# An antibody Fv against a bacterial DUF523 protein

The starting design is an antibody Fv whose heavy chain (HC) and light chain (LC) sit across two loops of a bacterial DUF523 domain-containing protein and the strands and helices beside them.

Target sequence: MSQRSRRVAVLAHCHLNVNTKVLGLAEYAGVRREVVLPLLEAGVGIVQLPCPEATYLGMRRWGMTREQYDVSAYRRHCERILEPTIDTLVALADDTCVIEVVLGVDGSPNCGVTRTCFGYAGGEIEALFAAGDSPRATDAPTAGVFMEVLRTLLADAGLDVVFRGVDEGVADA

Starting design: VH: QVQLVQSGAEVKKPGASVKVSCKASGYDFTWYYIHWVRQAPGQGLEWMGYIVPDDGETKYNEKFKGKATMTSDTSASTAYMELSSLRSDDTAVYYCARNGKGINSFGYWGQGTTVTVSS VL: DIVMTQSPSTLSASVGDRVTITCKASQSVGKRLAWYQQKPGKAPKLLISDASSLQSGVPSRFSGSGSGTEFTLTISSLQPDDFATYFCQQYRQATRTFGQGTKLEIK

Predicted starting complex, target first:
């Protein structure tokens, strides 16, 4: 007698381990409780996505925008690191598991679903800091680069999975 | 009580366009894909593509790229499919269908919209 | 595209008969296969998902089996309401494809 729920949620890496965020941007200690606890209580299994930023640039990377990630070499990186994840999700779906949602991180240039950090046109980094106000992140009506790659890979595998973004923090107030 | 209610039958001349609507009710429109399926007279079912109402993403069967354009209006819980440059072989019944949450079969269907293209 | 081939194309049967409809895929679809019933002038109705999972409200006389490339839909004791056209559909790949249909007629 199997006790498996056959219910699966796919979470952006930071929901289960915020320590991969750009230094200074973490807003909780490790696991994002308001995202994860309801899943645990409902018996939903969790598939954690790899962190595309940490695996490409390491922990001492700059906070960057969608435009800076949106290059072919980086998109190939996203495809490569997602291979085991896609294989796992296909295997789960073949065993009648329901993949209910992908939970991204709105505001992230990679993991955003409805909002990404957008607006850097290139140039010297000092120009961003010289303005007096931080350059305003512009809401982009597109997903982050990593989420776009994931969506394409899921679609190619015939998996109709809804994406939802969770705001990074206080900006949603 | 999930419902998908489509717009009424259309008769068009070759070269015209038509926009079929699919109004959803009884569920949260943004949690599910809307697929479009056509059935020519006396023929089987053909998948045309889908729209994801939450973010507007679409995927088209290559056969219908350039012919069909799928959109949605989340405030009206309505999906649309526009067919352009109609020809007589576009005569068919067009269905919208909804997948299950994380389930990829079509559990709910609209009643169908008959589009007739005749000179 | 994965081609789905149903047999037979037309099936004549009497009330009470046991009928079987088969569906072959041109390549493996695992268990990602659905069966639909369609009556004239009506939208298709989902009967079975994931090859064998009976949908809520579908009579238990309907059953599905198979995996990979071969699948069957069985009606154990045919009722008057079951005379319709039946379609299989794969959802293994992005481009979904349907079988050509099997028309079940009263004998």
């Amino acid at each position: 007698m199997s006790q498996r729920s056959r219910r699966v949620a796919v979470l952006a890496h930071c929901h289960l381990n915020v320590n991969t965020k750009v230094l200074g941007l973490a807003e909780y200690a490790g696991v994002r409780r308001e995202v994860v606890l309801p899943l645990l209580e409902a018996g939903v299994g969790i598939v954690q996505l790899p962190c595309p930023e940490a695996t490409y640039l390491g922990m001492r990377r700059w906070g960057m925008t969608r435009e800076q990630y949106d290059v072919s070499a980086y998109r190939r990186h996203c495809e490569r690191i997602l291979e085991p994840t896609i294989d796992t999700l296909v295997a789960l779906a073949d065993d009648t598991c329901v993949i209910e949602v992908v939970l991204g991180v709105d505001g992230s240039p990679n993991c955003g679903v409805t909002r990404t950090c957008f607006g850097y046109a290139g140039g010297e980094i000092e120009a961003l800091f010289a303005a007096g106000d931080s350059p305003r992140a512009t809401d982009a009506p597109t997903a982050g680069v990593f989420m776009e790659v994931l969506r394409t890979l899921l679609a190619d595998a015939g998996l109709d999975v809804v994406f939802r973004g969770v705001d990074e923090g206080v900006a949603d107030a | 009580q999930v419902q998908l209610v489509q717009s009424g039958a259309e008769v068009k001349k070759p070269g015209a366009s038509v926009k079929v609507s699919c109004k959803a009710s009884g569920y949260d429109f943004t949690w599910y894909y809307i697929h479009w399926v056509r059935q020519a007279p006396g023929q089987g079912l053909e998948w045309m593509g889908y729209i994801v109402p939450d973010d507007g993403e679409t995927k088209y069967n290559e056969k219908f790229k350039g012919k069909a354009t799928m959109t949605s209006d989340t405030s009206a819980s309505t999906a649309y499919m526009e067919l352009s440059s109609l020809r007589s072989d576009d005569t068919a019944v067009y269905y919208c269908a909804r997948n299950g949450k994380g389930i990829n079969s079509f559990g709910y269907w609209g009643q169908g919209t008959t589009v007739t293209v005749s000179s | 595209d994965i081609v789905m081939t149903q047999s037979p194309s037309t099936l004549s049967a009497s009330v009470g008969d046991r009928v079987t409809i088969t569906c072959k895929a041109s390549q493996s679809v695992g268990k990602r296969l659905a069966w639909y019933q369609q009556k004239p002038g009506k939208a298709p109705k989902l009967l079975i998902s994931d090859a064998s999972s009976l949908q809520s409200g579908v009579p238990s006389r309907f059953s599905g089996s198979g995996s990979g490339t071969e699948f069957t839909l069985t009606i154990s004791s045919l009722q008057p309401d079951d005379f319709a056209t039946y379609f299989c559909q794969q959802y293994r790949q992005a481009t979904r494809t349907f079988g050509q249909g099997t028309k079940l007629e009263i004998k």

All structures and binding effects here are computed predictions, not measurements. Binder residues carry HC or LC, and unprefixed residues belong to the target. Numbering runs sequentially along each chain, without an antibody scheme.

HC W31 and HC Y33 lie against the strand surface around V162, while HC H35, HC N104 and LC R96 meet the loop residue D160. On the flanks, acidic HC residues pair with R151 and R164, and LC arginines pair with D94. Each round mutates the parent sequence, meaning the best design so far.

## Around D160 and the strands

HC G102, in CDR-H3, only grazes V98, I99 and D160. Does HC G102Y reduce binding? Yes, predicted binding falls sharply, and the glycine stays. The variant has no reliable pose, so the reason is a guess: there may be no room for a ring, or the loop may depend on glycine's flexibility.

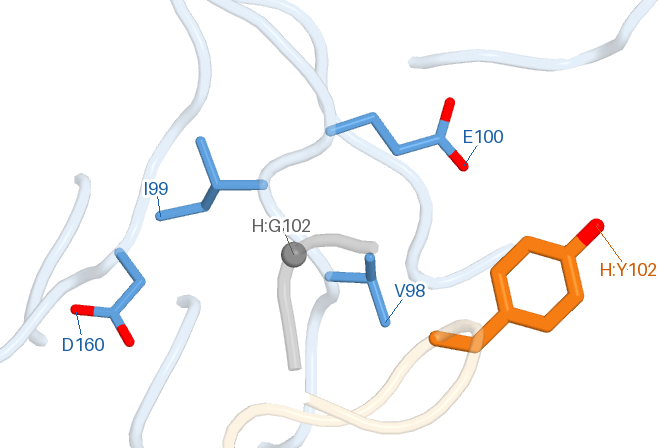
HC G102Y is overlaid on the parent's pose, with the old residue in gray, the new in orange, and target V98, I99, E100 and D160 in blue. These views use one predicted model apiece and draw its polar contacts as dashes; the text goes by what most predictions agree on, which may be fewer bonds.

HC Y33 rests on D160, V161 and V162 and hydrogen bonds to the V161 backbone, while HC D55 forms a salt bridge with R151. What happens if we introduce HC Y33F and HC D55N? Predicted binding increases, and both mutations join the parent sequence.

HC F33 keeps the packing without the hydrogen bond, and HC N55 only brushes R151. Elsewhere, HC K101 now meets E100, and HC N104 bonds to the G158 backbone. Polar contacts must repay the cost of shedding water, so the lost ones may have been worth little. Neither mutation can be credited alone.

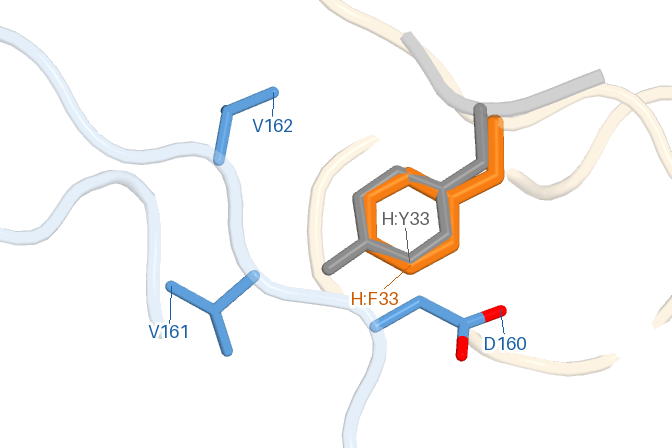
HC Y33F is shown beside target D160, V161 and V162.

HC H35 hydrogen bonds to D160, and LC R32 forms a salt bridge with D94. Were the binder to carry HC H35R and LC R32F, how would it fare? Likely far worse than the parent sequence, which stands. No dependable pose emerges. Arginine could crowd the space around D160, and phenylalanine cannot answer the charge of D94, so either might be responsible.

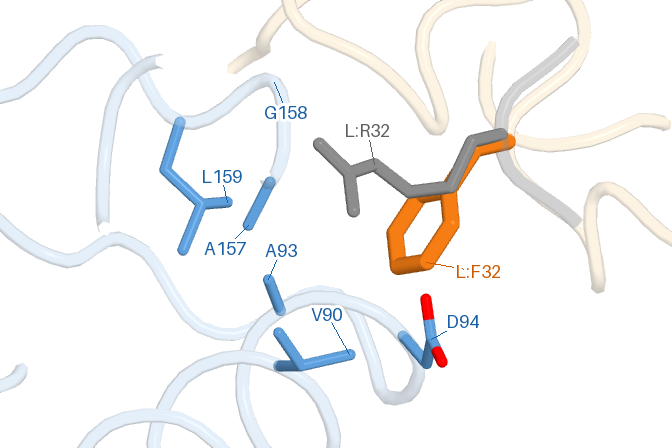
LC R32F is overlaid on the parent's pose near target A93, D94, A157 and G158.

HC W31 lies across V101, V162 and R164. Would you expect HC W31D to loosen the binder's hold? Yes, the modelled hold loosens, and tryptophan is kept. The aspartate gains a salt bridge with R164 but leaves the valines behind. Covering that hydrophobic patch appears to matter more than adding a charge pair.

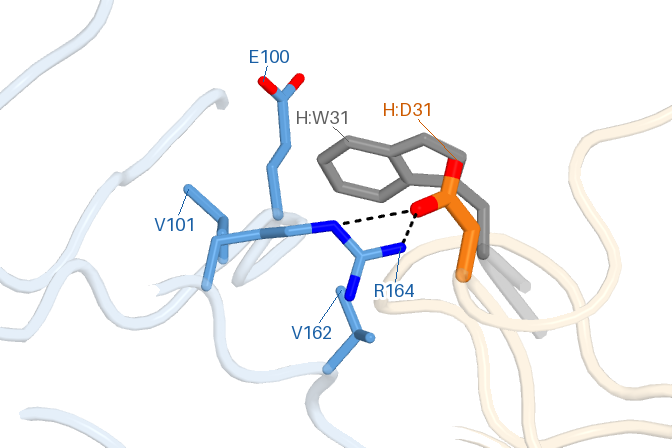
HC W31D is shown with target E100, V101, V162 and R164.

HC F33 covers D160, V161 and V162, and HC E57 leans on R151 and pairs with its charge. Where does a variant with HC F33K and HC E57D land relative to the parent sequence? Far below it in predicted binding, so both are dropped. Its placement is uncertain, but lysine is plausibly a poor substitute for a ring against valines, and the shorter aspartate may struggle to reach R151.

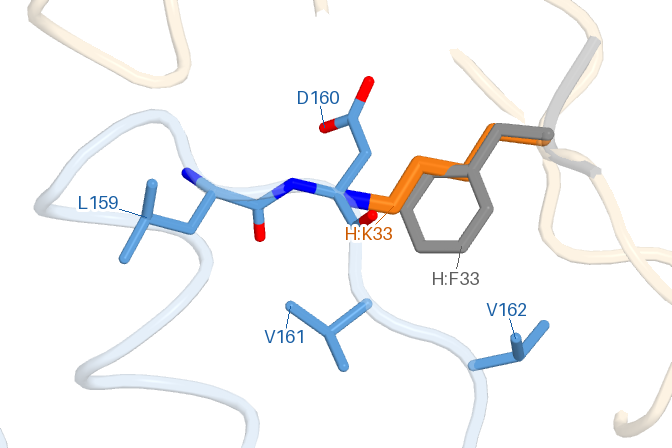
HC F33K is overlaid on the parent's pose beside target L159, D160, V161 and V162.

## The light chain and CDR-H3

LC G30 has no consistent contact with the target. Does LC G30S reduce binding? No, it increases predicted binding, and the serine is carried forward. It sits against D94 and hydrogen bonds to it. A small hydroxyl group suits an acidic partner, and this added contact probably explains the gain.

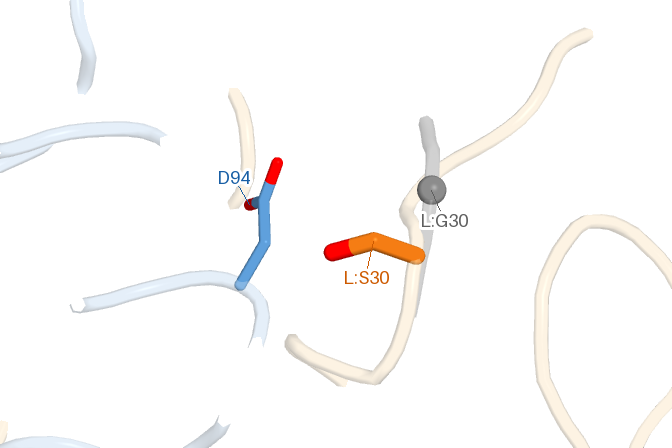
LC G30S is shown next to target D94.

HC N55 and HC N99 lightly touch R151 and D160, respectively. LC R32 rests on A93, pairs with D94 and bonds to the backbones of A157 and G158. What happens with HC N55D, HC N99D and LC R32S together? Predicted binding drops steeply, and none is kept.

There is no trustworthy pose to inspect. HC N55D merely restores a starting residue, which makes the others likelier suspects: serine lacks arginine's reach and charge, and HC D99 would put an acid beside D160.

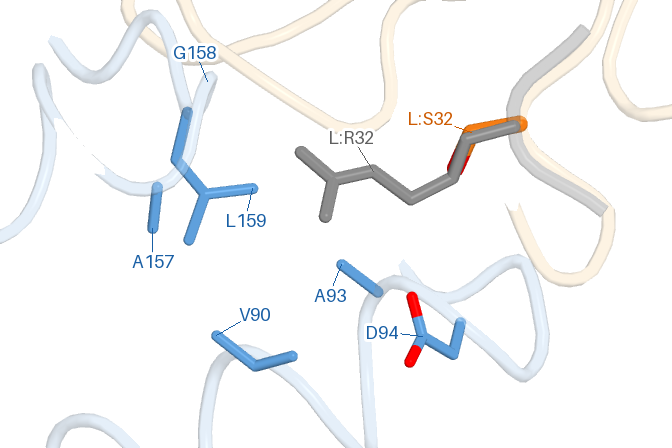
LC R32S is overlaid on the parent's pose among target A93, D94, A157 and G158.

HC G102 skims V98, I99, E100 and D160, and HC S105 has no regular contact. LC R96 lies against G158, bonds to its backbone and pairs with D160. Were the binder to carry HC G102E, HC S105A and LC R96K, how would it fare? Likely worse, so the parent sequence stays.

HC E102 forms a salt bridge with R7 but sits near the like charge of E100, while HC A105 remains uninvolved. LC K96 keeps the D160 bridge and loses G158. Also gone are the contacts of HC H35 with D160, HC K59 with D156 and HC I103 with V98. Together, the repulsion and these losses seem to outweigh the new bridge.

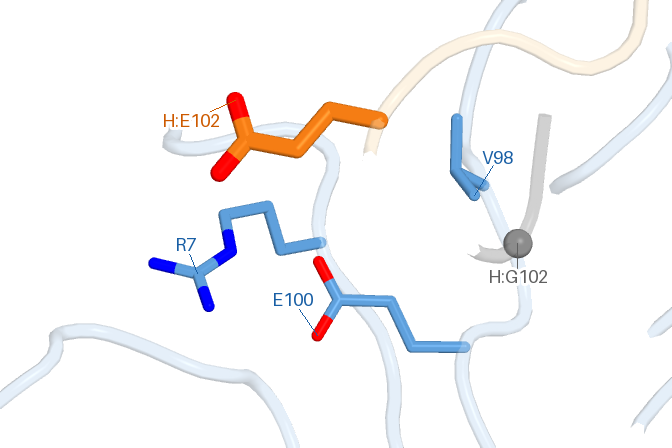
HC G102E is shown near target R7, V98 and E100, with the parent overlaid on the variant's pose.

LC Y91 just reaches G158, where LC R96 holds the backbone while pairing with D160. Would you expect LC Y91H and LC R96I to loosen the hold? Yes, the predicted loss is large, and both are discarded. The pose is unresolved. Isoleucine's side chain offers neither charge nor hydrogen bonds, a plausible cause, although the histidine may contribute.

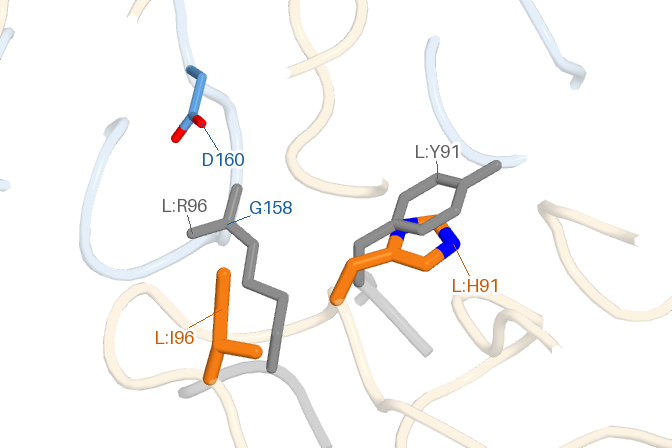
LC R96I and LC Y91H are shown with target G158 and D160.

## CDR-H1 at R164

HC T30 hydrogen bonds to R164 through both backbone and side chain. Where does HC T30Y land relative to the parent sequence? Far below it in the prediction, so threonine stays. Tyrosine retains the backbone bond but trades the side-chain bond for packing. This suggests that a hydroxyl close to the backbone suits R164 better than a bulky ring.

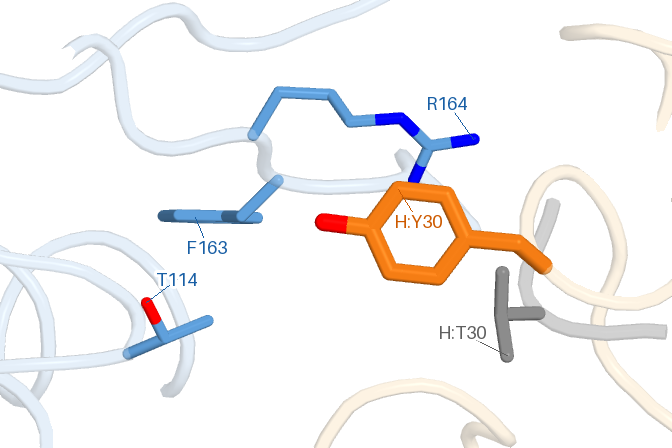
HC T30Y is shown beside target T114, F163 and R164.

## The target's loops and their surroundings

HC N104 sits against D160 and hydrogen bonds to its backbone. Does HC N104M reduce binding? Yes, predicted binding is much weaker, and the mutation is dropped. Methionine contacts L159 and D160 without that bond, and LC R96 loses its bond to G158. Hydrophobic contact alone apparently cannot replace polar links to this backbone.

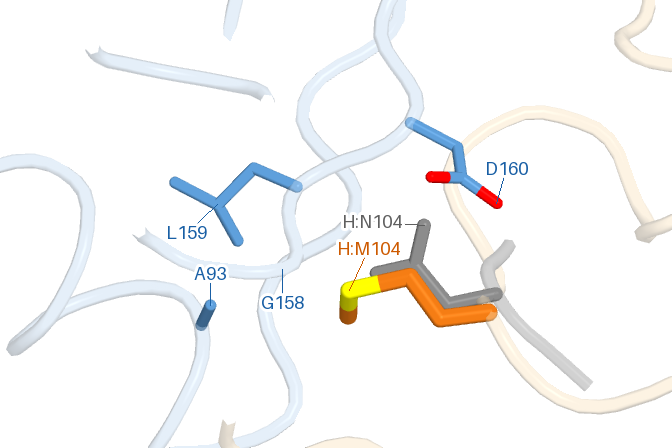
HC N104M is shown with target A93, G158, L159 and D160.

With HC N104 still bonded to D160, LC S30 bonded to D94 and LC Y91 grazing G158, what happens if we introduce HC N104Y, LC S30R and LC Y91N? Predicted binding increases, and all three enter the parent sequence.

HC Y104 nestles against V98, L159 and D160 and hydrogen bonds to the I99 backbone. LC R30 rests on D94, and LC N91 still scarcely meets G158. LC K31 gains a salt bridge with D95, while HC I103 leaves V98 and LC R32 loses its bond to A157. Tyrosine may help by combining packing with a backbone bond, but its share of the gain is not isolated.

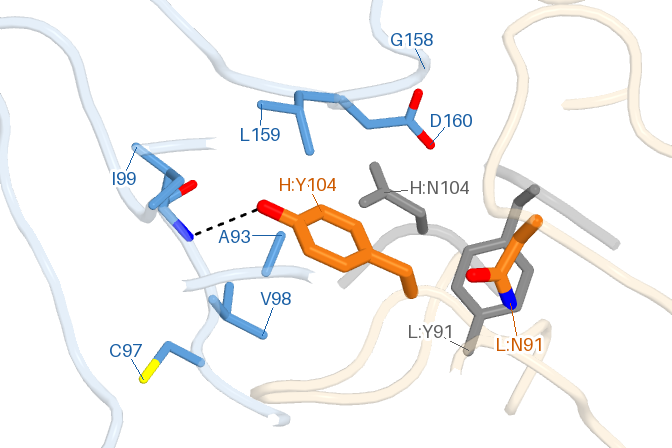
HC N104Y and LC Y91N are shown among target V98, I99, G158, L159 and D160.

HC Y104 now spans V98, L159 and D160 and bonds to I99. Were the binder to carry HC Y104W, how would it fare? Likely far worse, so tyrosine remains. Tryptophan touches A93, I99, L159 and D160 but makes no backbone bond. LC K31 loses its bridge to D95, and the packing of LC R32 on A93 and LC R92 on D94 disappears. As with methionine, the missing bond may matter, and the larger ring may also displace the light chain.

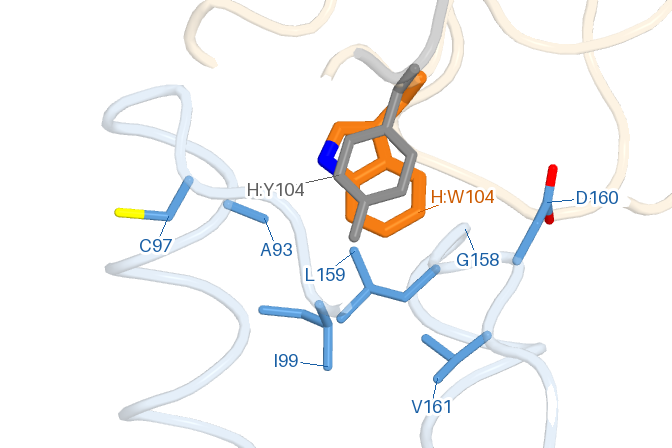
HC Y104W is shown with target A93, I99, L159 and D160.

HC I34 and HC T58 make no lasting target contact, and LC A94 only brushes A155, D156 and G158. Would you expect HC I34V, HC T58A and LC A94S to loosen the hold? Yes, the modelled hold loosens greatly, and none is kept.

The mutated HC positions still make no lasting contact. LC S94 bonds to D160, HC Y50 also meets D160, and LC K31 meets T96. However, HC W31 loses V162, HC H35 its bond to D160, and HC K59 its bridge to D156. The mutated residues' own contacts do not explain the drop, though the heavy-chain loops may have shifted.

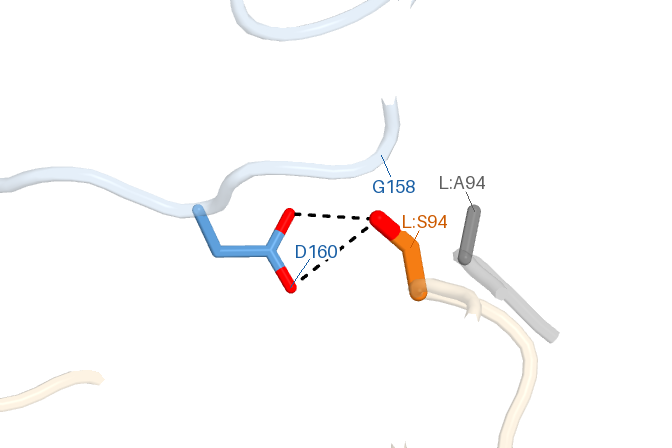
LC A94S is shown near target G158 and D160, with the parent overlaid on the variant's pose.

## The whole interface

The best design carries HC Y33F, HC D55N, HC N104Y, LC G30R and LC Y91N. It is predicted to bind far better than the start, with a confidently modelled interface.

Final design: VH: QVQLVQSGAEVKKPGASVKVSCKASGYDFTWYFIHWVRQAPGQGLEWMGYIVPDNGETKYNEKFKGKATMTSDTSASTAYMELSSLRSDDTAVYYCARNGKGIYSFGYWGQGTTVTVSS VL: DIVMTQSPSTLSASVGDRVTITCKASQSVRKRLAWYQQKPGKAPKLLISDASSLQSGVPSRFSGSGSGTEFTLTISSLQPDDFATYFCQQNRQATRTFGQGTKLEIK

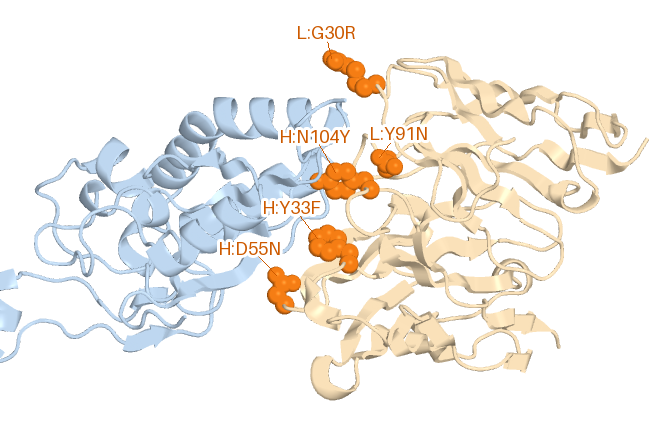
The final complex shows the target in pale blue and the binder in pale orange, with side chains that differ from the start as orange spheres.

The predictions favor polar and basic partners around D160, supplied by HC H35, HC N99 and LC R96, whose arginine also holds the G158 backbone. At HC 104, they favor a side chain that bonds to the target's backbone, as asparagine and tyrosine do. The strand valines suit aromatic rings at HC 31 and HC 33, while R164 is met by the small hydroxyl of HC T30 and the acid of HC D54.

Around D94 and D95, the favored surface is basic, with LC K31, LC R32, LC R92 and a side chain at LC 30 that reaches D94, whether serine or arginine. The predictions argue against tyrosine at HC 30 or HC 102, methionine or tryptophan at HC 104, and trading aromatic packing for charge. Replacing LC R32 or LC R96 also looks risky, although that evidence comes only from combined mutations.